Editing a minibinder against a bacterial rubrerythrin domain

The target is a bacterial protein containing a rubrerythrin diiron-binding domain. Its site is a mostly helical surface with adjoining loops, where nonpolar and aromatic side chains lie among charged ones.

Target sequence: MPEAPDSFDRIVEQCILMEIQAMSLYTTLANRVEDEETARVLRYLAEMEESHVGRLVEIFSGARRNAGKALSHVDIVKAFRSEAWRMHKARLAGAGLTETSPLADYLTFAIVSEAHARSRYEHLSAEAGDPLAAEIFRTLSREESAHEEQLKRIQMSFREKR

The starting binder has 94 residues and three helices: RRRRRRRFWKMLELPFGIFAINYVAMQAYAKAKDDPEKREEIKKEAEEAFKSLIKEAEEEAEDEDDALDEEDVKELTEIFKDNLERMMKRADRL

This is the structural model for those sequences.
């Protein structure tokens, strides 16, 4: 029985979960900020995180088939969503984020989250045995670094405006 | 604008649910590359999951401030449809 695919698949799925959490945050923020330029950048970031999901799925080299279990597709999605949402909500609440928090606080949270993602992908790239997976993780790390810089520029722009 | 904290969490949770639905749909869609009828079924299942997500959110809203209004549902529907379309295109590249 191949042990590496199950353990590796869990790691990749956790990465996908983190990307979906980022997509949700950026989409929600984009729909609530008043500044159109900022909203546009946040929507762009959401789409970039979406592309990361696609790249991570490429690493699922053994797309498992459970045709009978696939028919409970809605139930599987519901269970996956509930667990992942609780973890995401706990992270946001632990950072003290509420509906009245200023955008700068959300940007700080996002910046820290991107830095953690960059570091995680660097580590995964270094530990990957599969050259394809290593290259994908390396690419994602570089992109998360770029996202971190974009968010910092947005945050500085808000300080200059007021 | 003074919005209740419960509605904030809901409007953050629901896009997350949308993206989770479409991620699972994308995986199934990619696996069904040679089966157009199954691909159509997968899209219908994603739509049903989205409708169920909205219905669940409406049933959980016991407070008028926590309830989704018509504009909220329209926004979430646009998010769902746009993301599903992009994810189906991504599935074709897998």
């Amino acid at each position: 029985m191949p042990e590496a695919p199950d353990s590796f698949d869990r790691i990749v799925e956790q990465c996908i979960l983190m990307e979906i959490q980022a997509m949700s945050l950026y989409t929600t923020l984009a729909n609530r900020v008043e500044d159109e330029e900022t909203a546009r950048v946040l929507r762009y970031l959401a789409e970039m995180e979406e592309s990361h999901v696609g790249r991570l799925v490429e690493i699922f080299s053994g797309a498992r088939r459970n045709a009978g279990k696939a028919l409970s597709h809605v139930d599987i999605v519901k269970a996956f969503r509930s667990e992942a949402w609780r973890m995401h909500k706990a992270r946001l609440a632990g950072a003290g984020l509420t509906e009245t928090s200023p955008l700068a606080d959300y940007l700080t949270f996002a910046i820290v989250s991107e830095a953690h993602a960059r570091s995680r992908y660097e580590h995964l790239s270094a530990e990957a045995g599969d050259p394809l997976a290593a290259e994908i993780f390396r690419t994602l790390s570089r992109e998360e670094s770029a996202h971190e810089e974009q968010l910092k520029r947005i945050q500085m722009s808000f300080r200059e405006k007021r | 604008r003074r919005r209740r904290r419960r509605r904030f969490w809901k409007m953050l949770e629901l896009p997350f649910g949308i993206f989770a639905i479409n991620y699972v749909a994308m995986q199934a869609y990619a696996k069904a590359k040679d089966d157009p009828e199954k691909r159509e079924e997968i899209k219908k299942e994603a739509e049903e999951a989205f409708k169920s997500l909205i219905k669940e959110a409406e049933e959980e809203a016991e407070d008028e401030d926590d309830a989704l209004d018509e504009e909220d549902v329209k926004e979430l529907t646009e998010i769902f449809k746009d993301n599903l379309e992009r994810m189906m295109k991504r599935a074709d590249r897998l």

All structures and binding effects here are model predictions, not experimental findings. Each variant is compared with the baseline, the best design so far.

The first variant is F19L. Binder Phe19, in helix 1, rests against target Met23, Ser24 and Thr27. The variant ranks far worse, and no reliable bound structure emerges. Leucine is also nonpolar, so the patch may need the broad face of a ring.

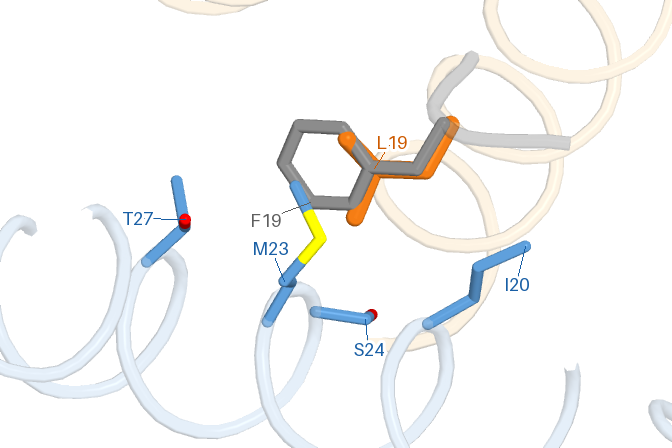
F19L near target Met23, Ser24 and Thr27, with the old side chain gray, the new one orange and target residues blue. These views use one predicted model apiece and draw its polar contacts as dashes; the text follows the consensus of the predictions, so the two can differ.

N83S edits a helix 3 asparagine that hydrogen-bonds to target Glu50. It comes out ahead in the prediction and becomes the baseline. Serine keeps the bond, while binder Trp9 gains contacts with target Thr98 and Glu99. A shorter hydrogen-bond donor may let the helices settle closer.

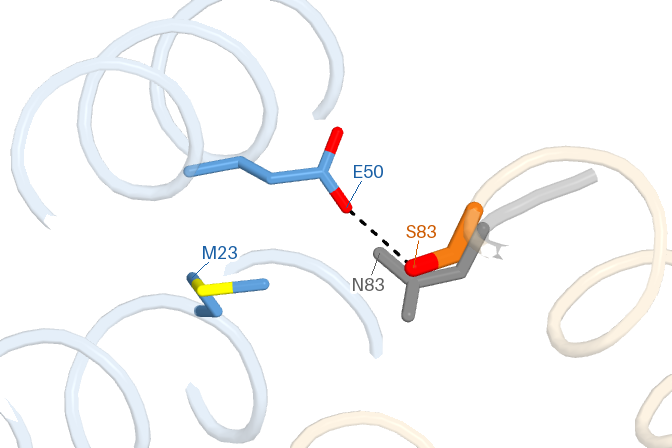
N83S with target Met23 and Glu50.

F16V+A20I changes two helix 1 positions. Binder Phe16 touches target Ile20, Gln21, Ala84 and Trp85, and binder Ala20 touches target Phe80. The pair is superior by the score and is carried forward. Valine keeps target Ala84 and Trp85, while the new isoleucine reaches target Ile20, Phe80, Arg81 and Ala84. Redistributing nonpolar bulk may improve the fit, but this variant cannot separate the edits.

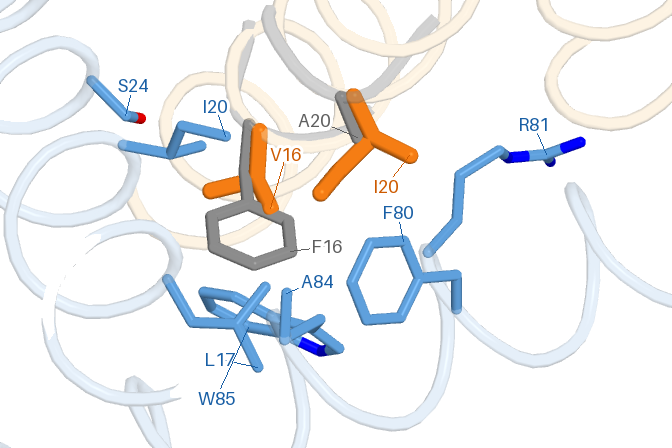
F16V+A20I with target Ile20, Phe80, Arg81, Ala84 and Trp85.

W9F replaces a helix 1 tryptophan that lies against target Trp85, Lys89, Leu92, Thr98 and Glu99 and hydrogen-bonds to target Tyr106. This variant is predicted to bind far worse. Phenylalanine retains only target Trp85, Leu92 and Glu99. Its smaller ring has no hydrogen-bond donor, which may matter on this baseline.

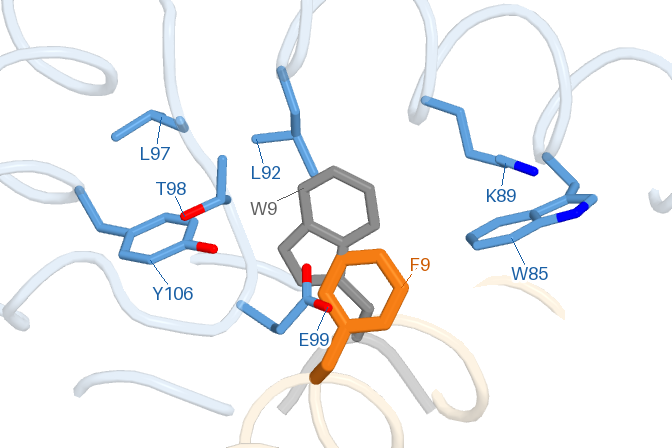
W9F with target Trp85, Lys89, Leu92 and Tyr106.

In R7F+L53V, binder Arg7 in helix 1 only grazes target Glu99, as binder Leu53 in helix 2 does target Arg81. The pair falls far behind in the prediction, with no dependable bound structure. Such faint contacts do not explain the loss, and neither edit can be singled out.

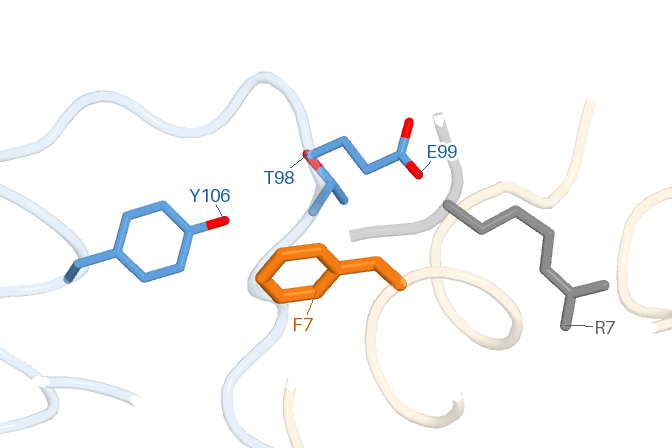
R7F with target Thr98, Glu99 and Tyr106.

Next is V16I+I21A. Binder Val16 contacts target Ala84 and Trp85, while binder Ile21 brushes target Val77 and Arg81. The ranking is about level, so the baseline stays. The new isoleucine meets target Ile20, Gln21 and Trp85, and the alanine just reaches target Val77, but binder Tyr23 loses contacts. Gains and losses may cancel.

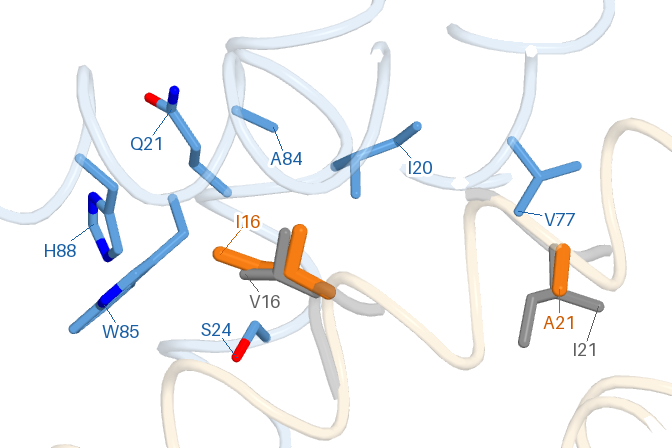
V16I+I21A with target Ile20, Gln21, Val77 and Trp85.

F8E puts a charge in place of a helix 1 ring that sits against target Thr28, Arg32 and Tyr106. It is far inferior by the score. Glutamate forms a salt bridge with target Arg32 but loses the other partners, and binder Trp9 and Leu12 both leave target Trp85. An exposed ion pair probably cannot repay that lost packing.

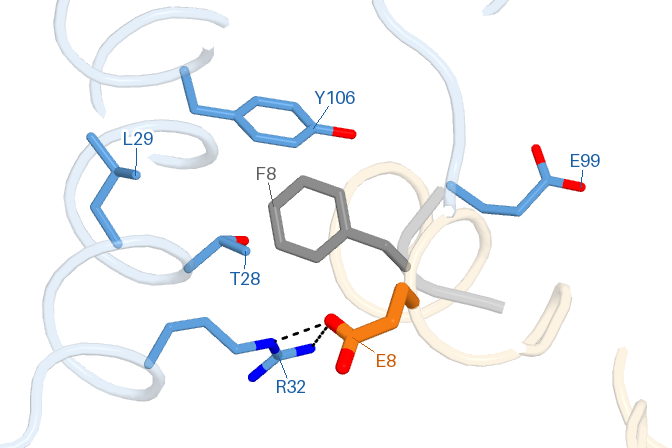
F8E with target Thr28, Arg32 and Tyr106.

A28I enlarges a helix 1 alanine in marginal contact with target Ala67. The variant ranks worse. Isoleucine merely skims target Gly68, so it appears to add bulk beside this loop without finding a pocket.

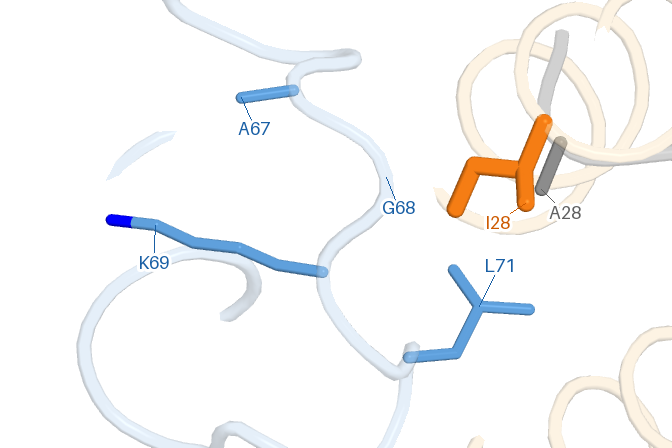
A28I with target Ala67 and Gly68.

L12S+M26E makes two helix 1 positions polar. Binder Leu12 nestles among target Leu25, Thr28 and Trp85, its backbone hydrogen-bonded to target Ser24, and binder Met26 touches target Val57. Predicted binding is far worse, and the model cannot place the binder with confidence. Both edits remove nonpolar contact, so either or both could be responsible.

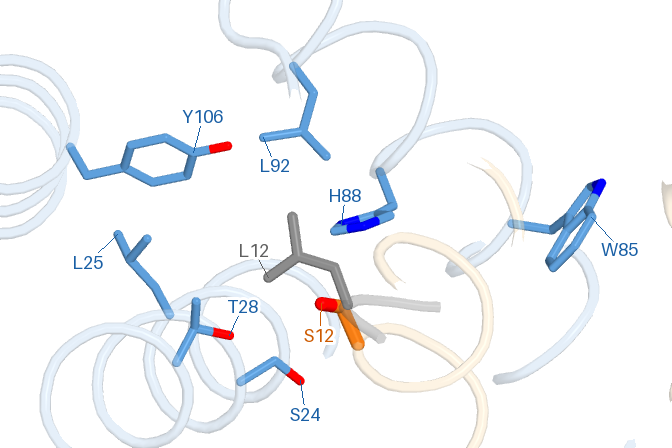
L12S with target Ser24, Leu25, Thr28 and Trp85.

I79R changes a helix 3 isoleucine resting on target Thr27. It comes out far behind in the prediction, leaving the binder's placement uncertain. A long, charged side chain is probably hard to fit where a compact nonpolar one meets the target helix.

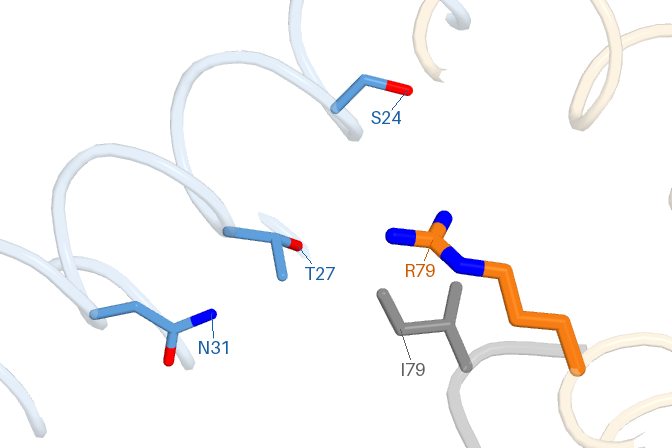
I79R with target Ser24, Thr27 and Asn31.

V16S gives a hydroxyl to the binder position touching target Ala84 and Trp85. The variant ranks far worse. Serine hydrogen-bonds to target Ser24 but gives up both packing partners. Since phenylalanine, valine and isoleucine all reach target Trp85 from here, nonpolar contact seems worth more than the new bond.

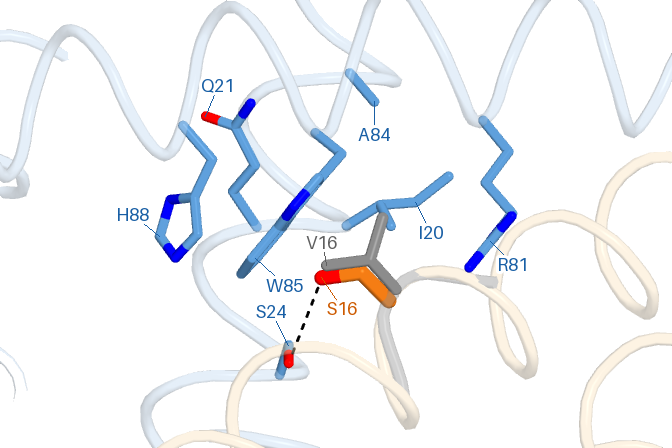
V16S with target Ser24, Ala84 and Trp85.

P15T replaces a proline within helix 1 that contacts target Ser24. The variant is predicted to bind better and becomes the baseline. Threonine keeps that contact, while binder Phe8, Trp9 and Ile21 gain target Leu29, Leu97 and Arg81, respectively. Proline lacks the backbone NH that a helix uses for hydrogen bonding, so removing it may let helix 1 seat more comfortably.

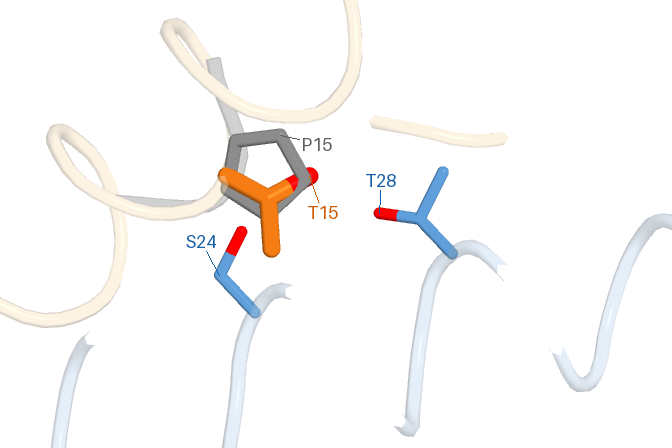
P15T with target Ser24 and Thr28.

Q27V edits a helix 1 glutamine lightly touching target Phe60 and Ala63. The score is essentially unchanged, and the edit is not kept. Valine packs against target Val57, Arg64 and Ala67, but extra contact at this edge apparently adds little.

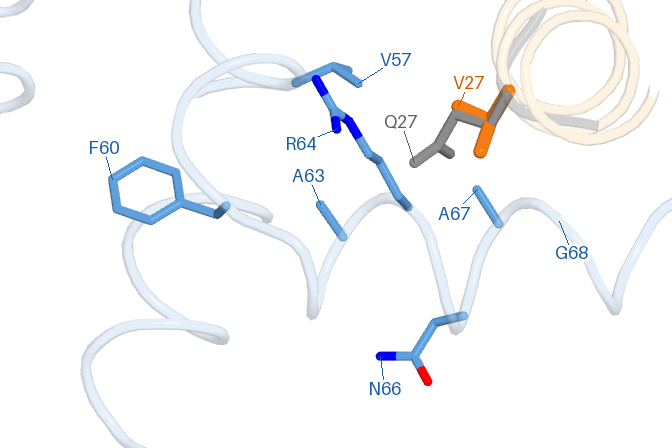
Q27V with target Val57, Arg64 and Ala67.

R5I removes a charge early in helix 1, where binder Arg5 skirts target Glu99, Thr100 and Ser101. It ties with the baseline in the prediction and is set aside. Isoleucine only grazes target Glu99, suggesting that neither side chain contributes much.

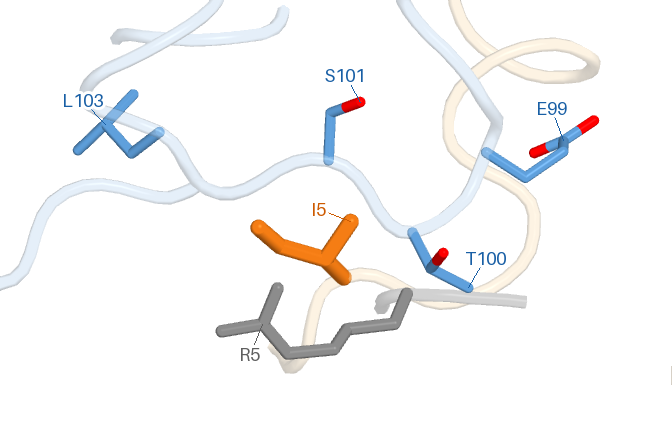
R5I with target Glu99, Thr100 and Ser101.

I20A restores the original alanine where the binder's isoleucine contacts target Ile20, Phe80, Arg81 and Ala84. It ranks about the same, and isoleucine stays. Alanine keeps target Phe80 and Arg81, while binder Val16 picks up target Ser24 and Trp85. This suggests that F16V supplied much of the earlier paired gain, although the baseline has since changed.

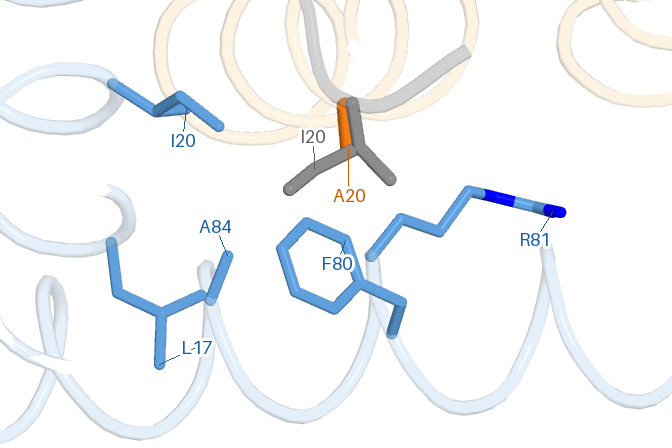
I20A with target Ile20, Phe80, Arg81 and Ala84.

L12R brings a charge to the binder position lying among target Leu25, Thr28 and Trp85. The result is far inferior by the score. Arginine keeps the first two partners and hydrogen-bonds to target His88, but loses target Trp85, and binder Trp9 slips away from target Ala93 and Leu97. As L12S+M26E hinted, this pocket seems to favor a nonpolar occupant.

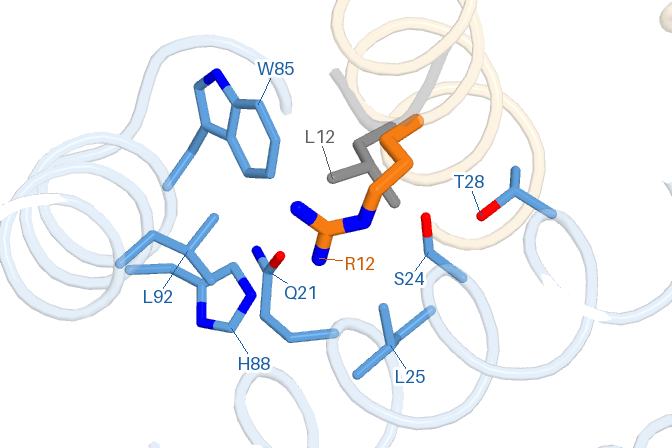
L12R with target Leu25, Thr28, Trp85 and His88.

W9F+E85K pairs an earlier edit with a charge reversal in helix 3. Binder Trp9 now spans target Trp85, Lys89, Leu92, Ala93 and the loop from Leu97 to Glu99, and hydrogen-bonds to target Tyr106. Binder Glu85 has no lasting target contact. The pair comes out about even in the prediction and is not adopted. Phenylalanine keeps target Trp85, Thr98 and Glu99, and the lysine stays clear of the target. The contacts do not explain the contrast with W9F alone. Either P15T or E85K might compensate, so the need for tryptophan depends on context.

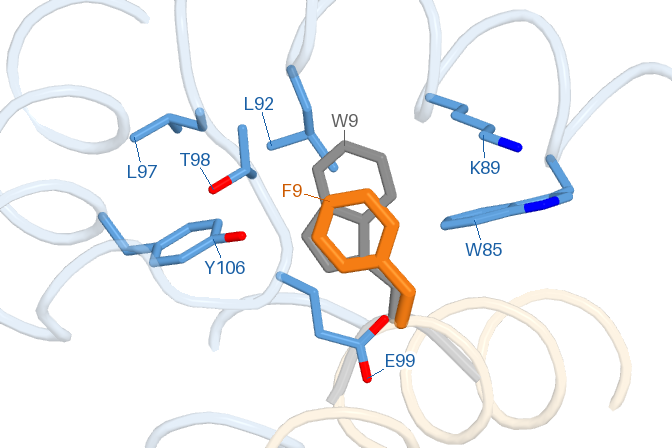
W9F with target Trp85, Thr98, Glu99 and Tyr106.

K31E reverses the charge of a helix 1 lysine that brushes target Ala67 and Gly68. Predicted binding is about the same, and the baseline stands. Glutamate lies near target Arg64 and Arg65 without forming a salt bridge, probably too loosely to matter.

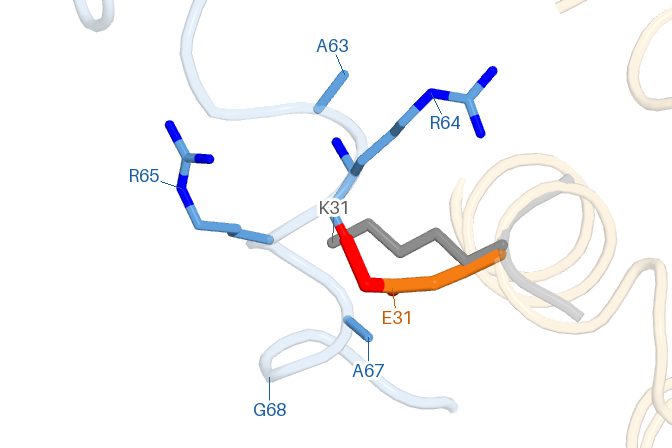
K31E with target Arg64, Arg65 and Ala67.

The best design carries N83S, F16V+A20I and P15T. It ranks far better than the start, and its interface is predicted with confidence.

Final sequence: RRRRRRRFWKMLELTVGIFIINYVAMQAYAKAKDDPEKREEIKKEAEEAFKSLIKEAEEEAEDEDDALDEEDVKELTEIFKDSLERMMKRADRL

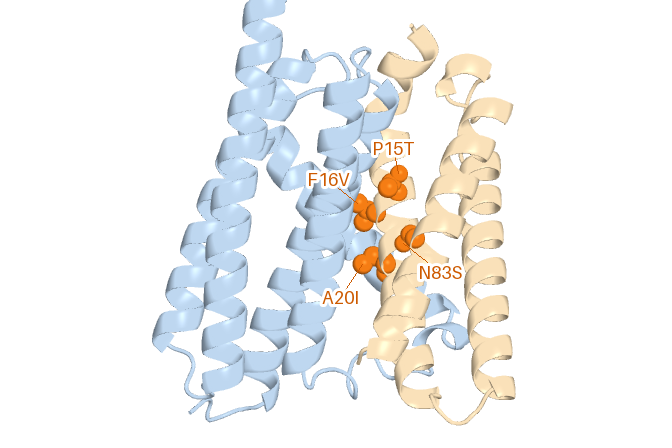
The final complex, with the target pale blue, the binder pale orange and side chains that differ from the start as orange spheres.

The predictions favor a binder whose first helix presents a continuous nonpolar face. They prefer binder Phe8 against target Thr28, Leu29 and Tyr106, binder Leu12 against target Leu25 and Trp85, and binder Phe19 over target Met23 and Ser24. Binder position 9 suits a large aromatic near target Trp85 and Leu92, with tryptophan the safer choice. Position 16 suits a branched nonpolar side chain near target Ala84, and position 15 does better with threonine than proline. On helix 3, the predictions favor nonpolar Ile79 against target Thr27 and a small donor, Ser83, for target Glu50.

Binder positions 5, 20, 27 and 31 tolerate the edits tried. The predictions disfavor extra bulk at binder position 28 and, above all, polar or charged replacements at positions 8, 12, 16 and 79, even when these offer a new hydrogen bond or salt bridge.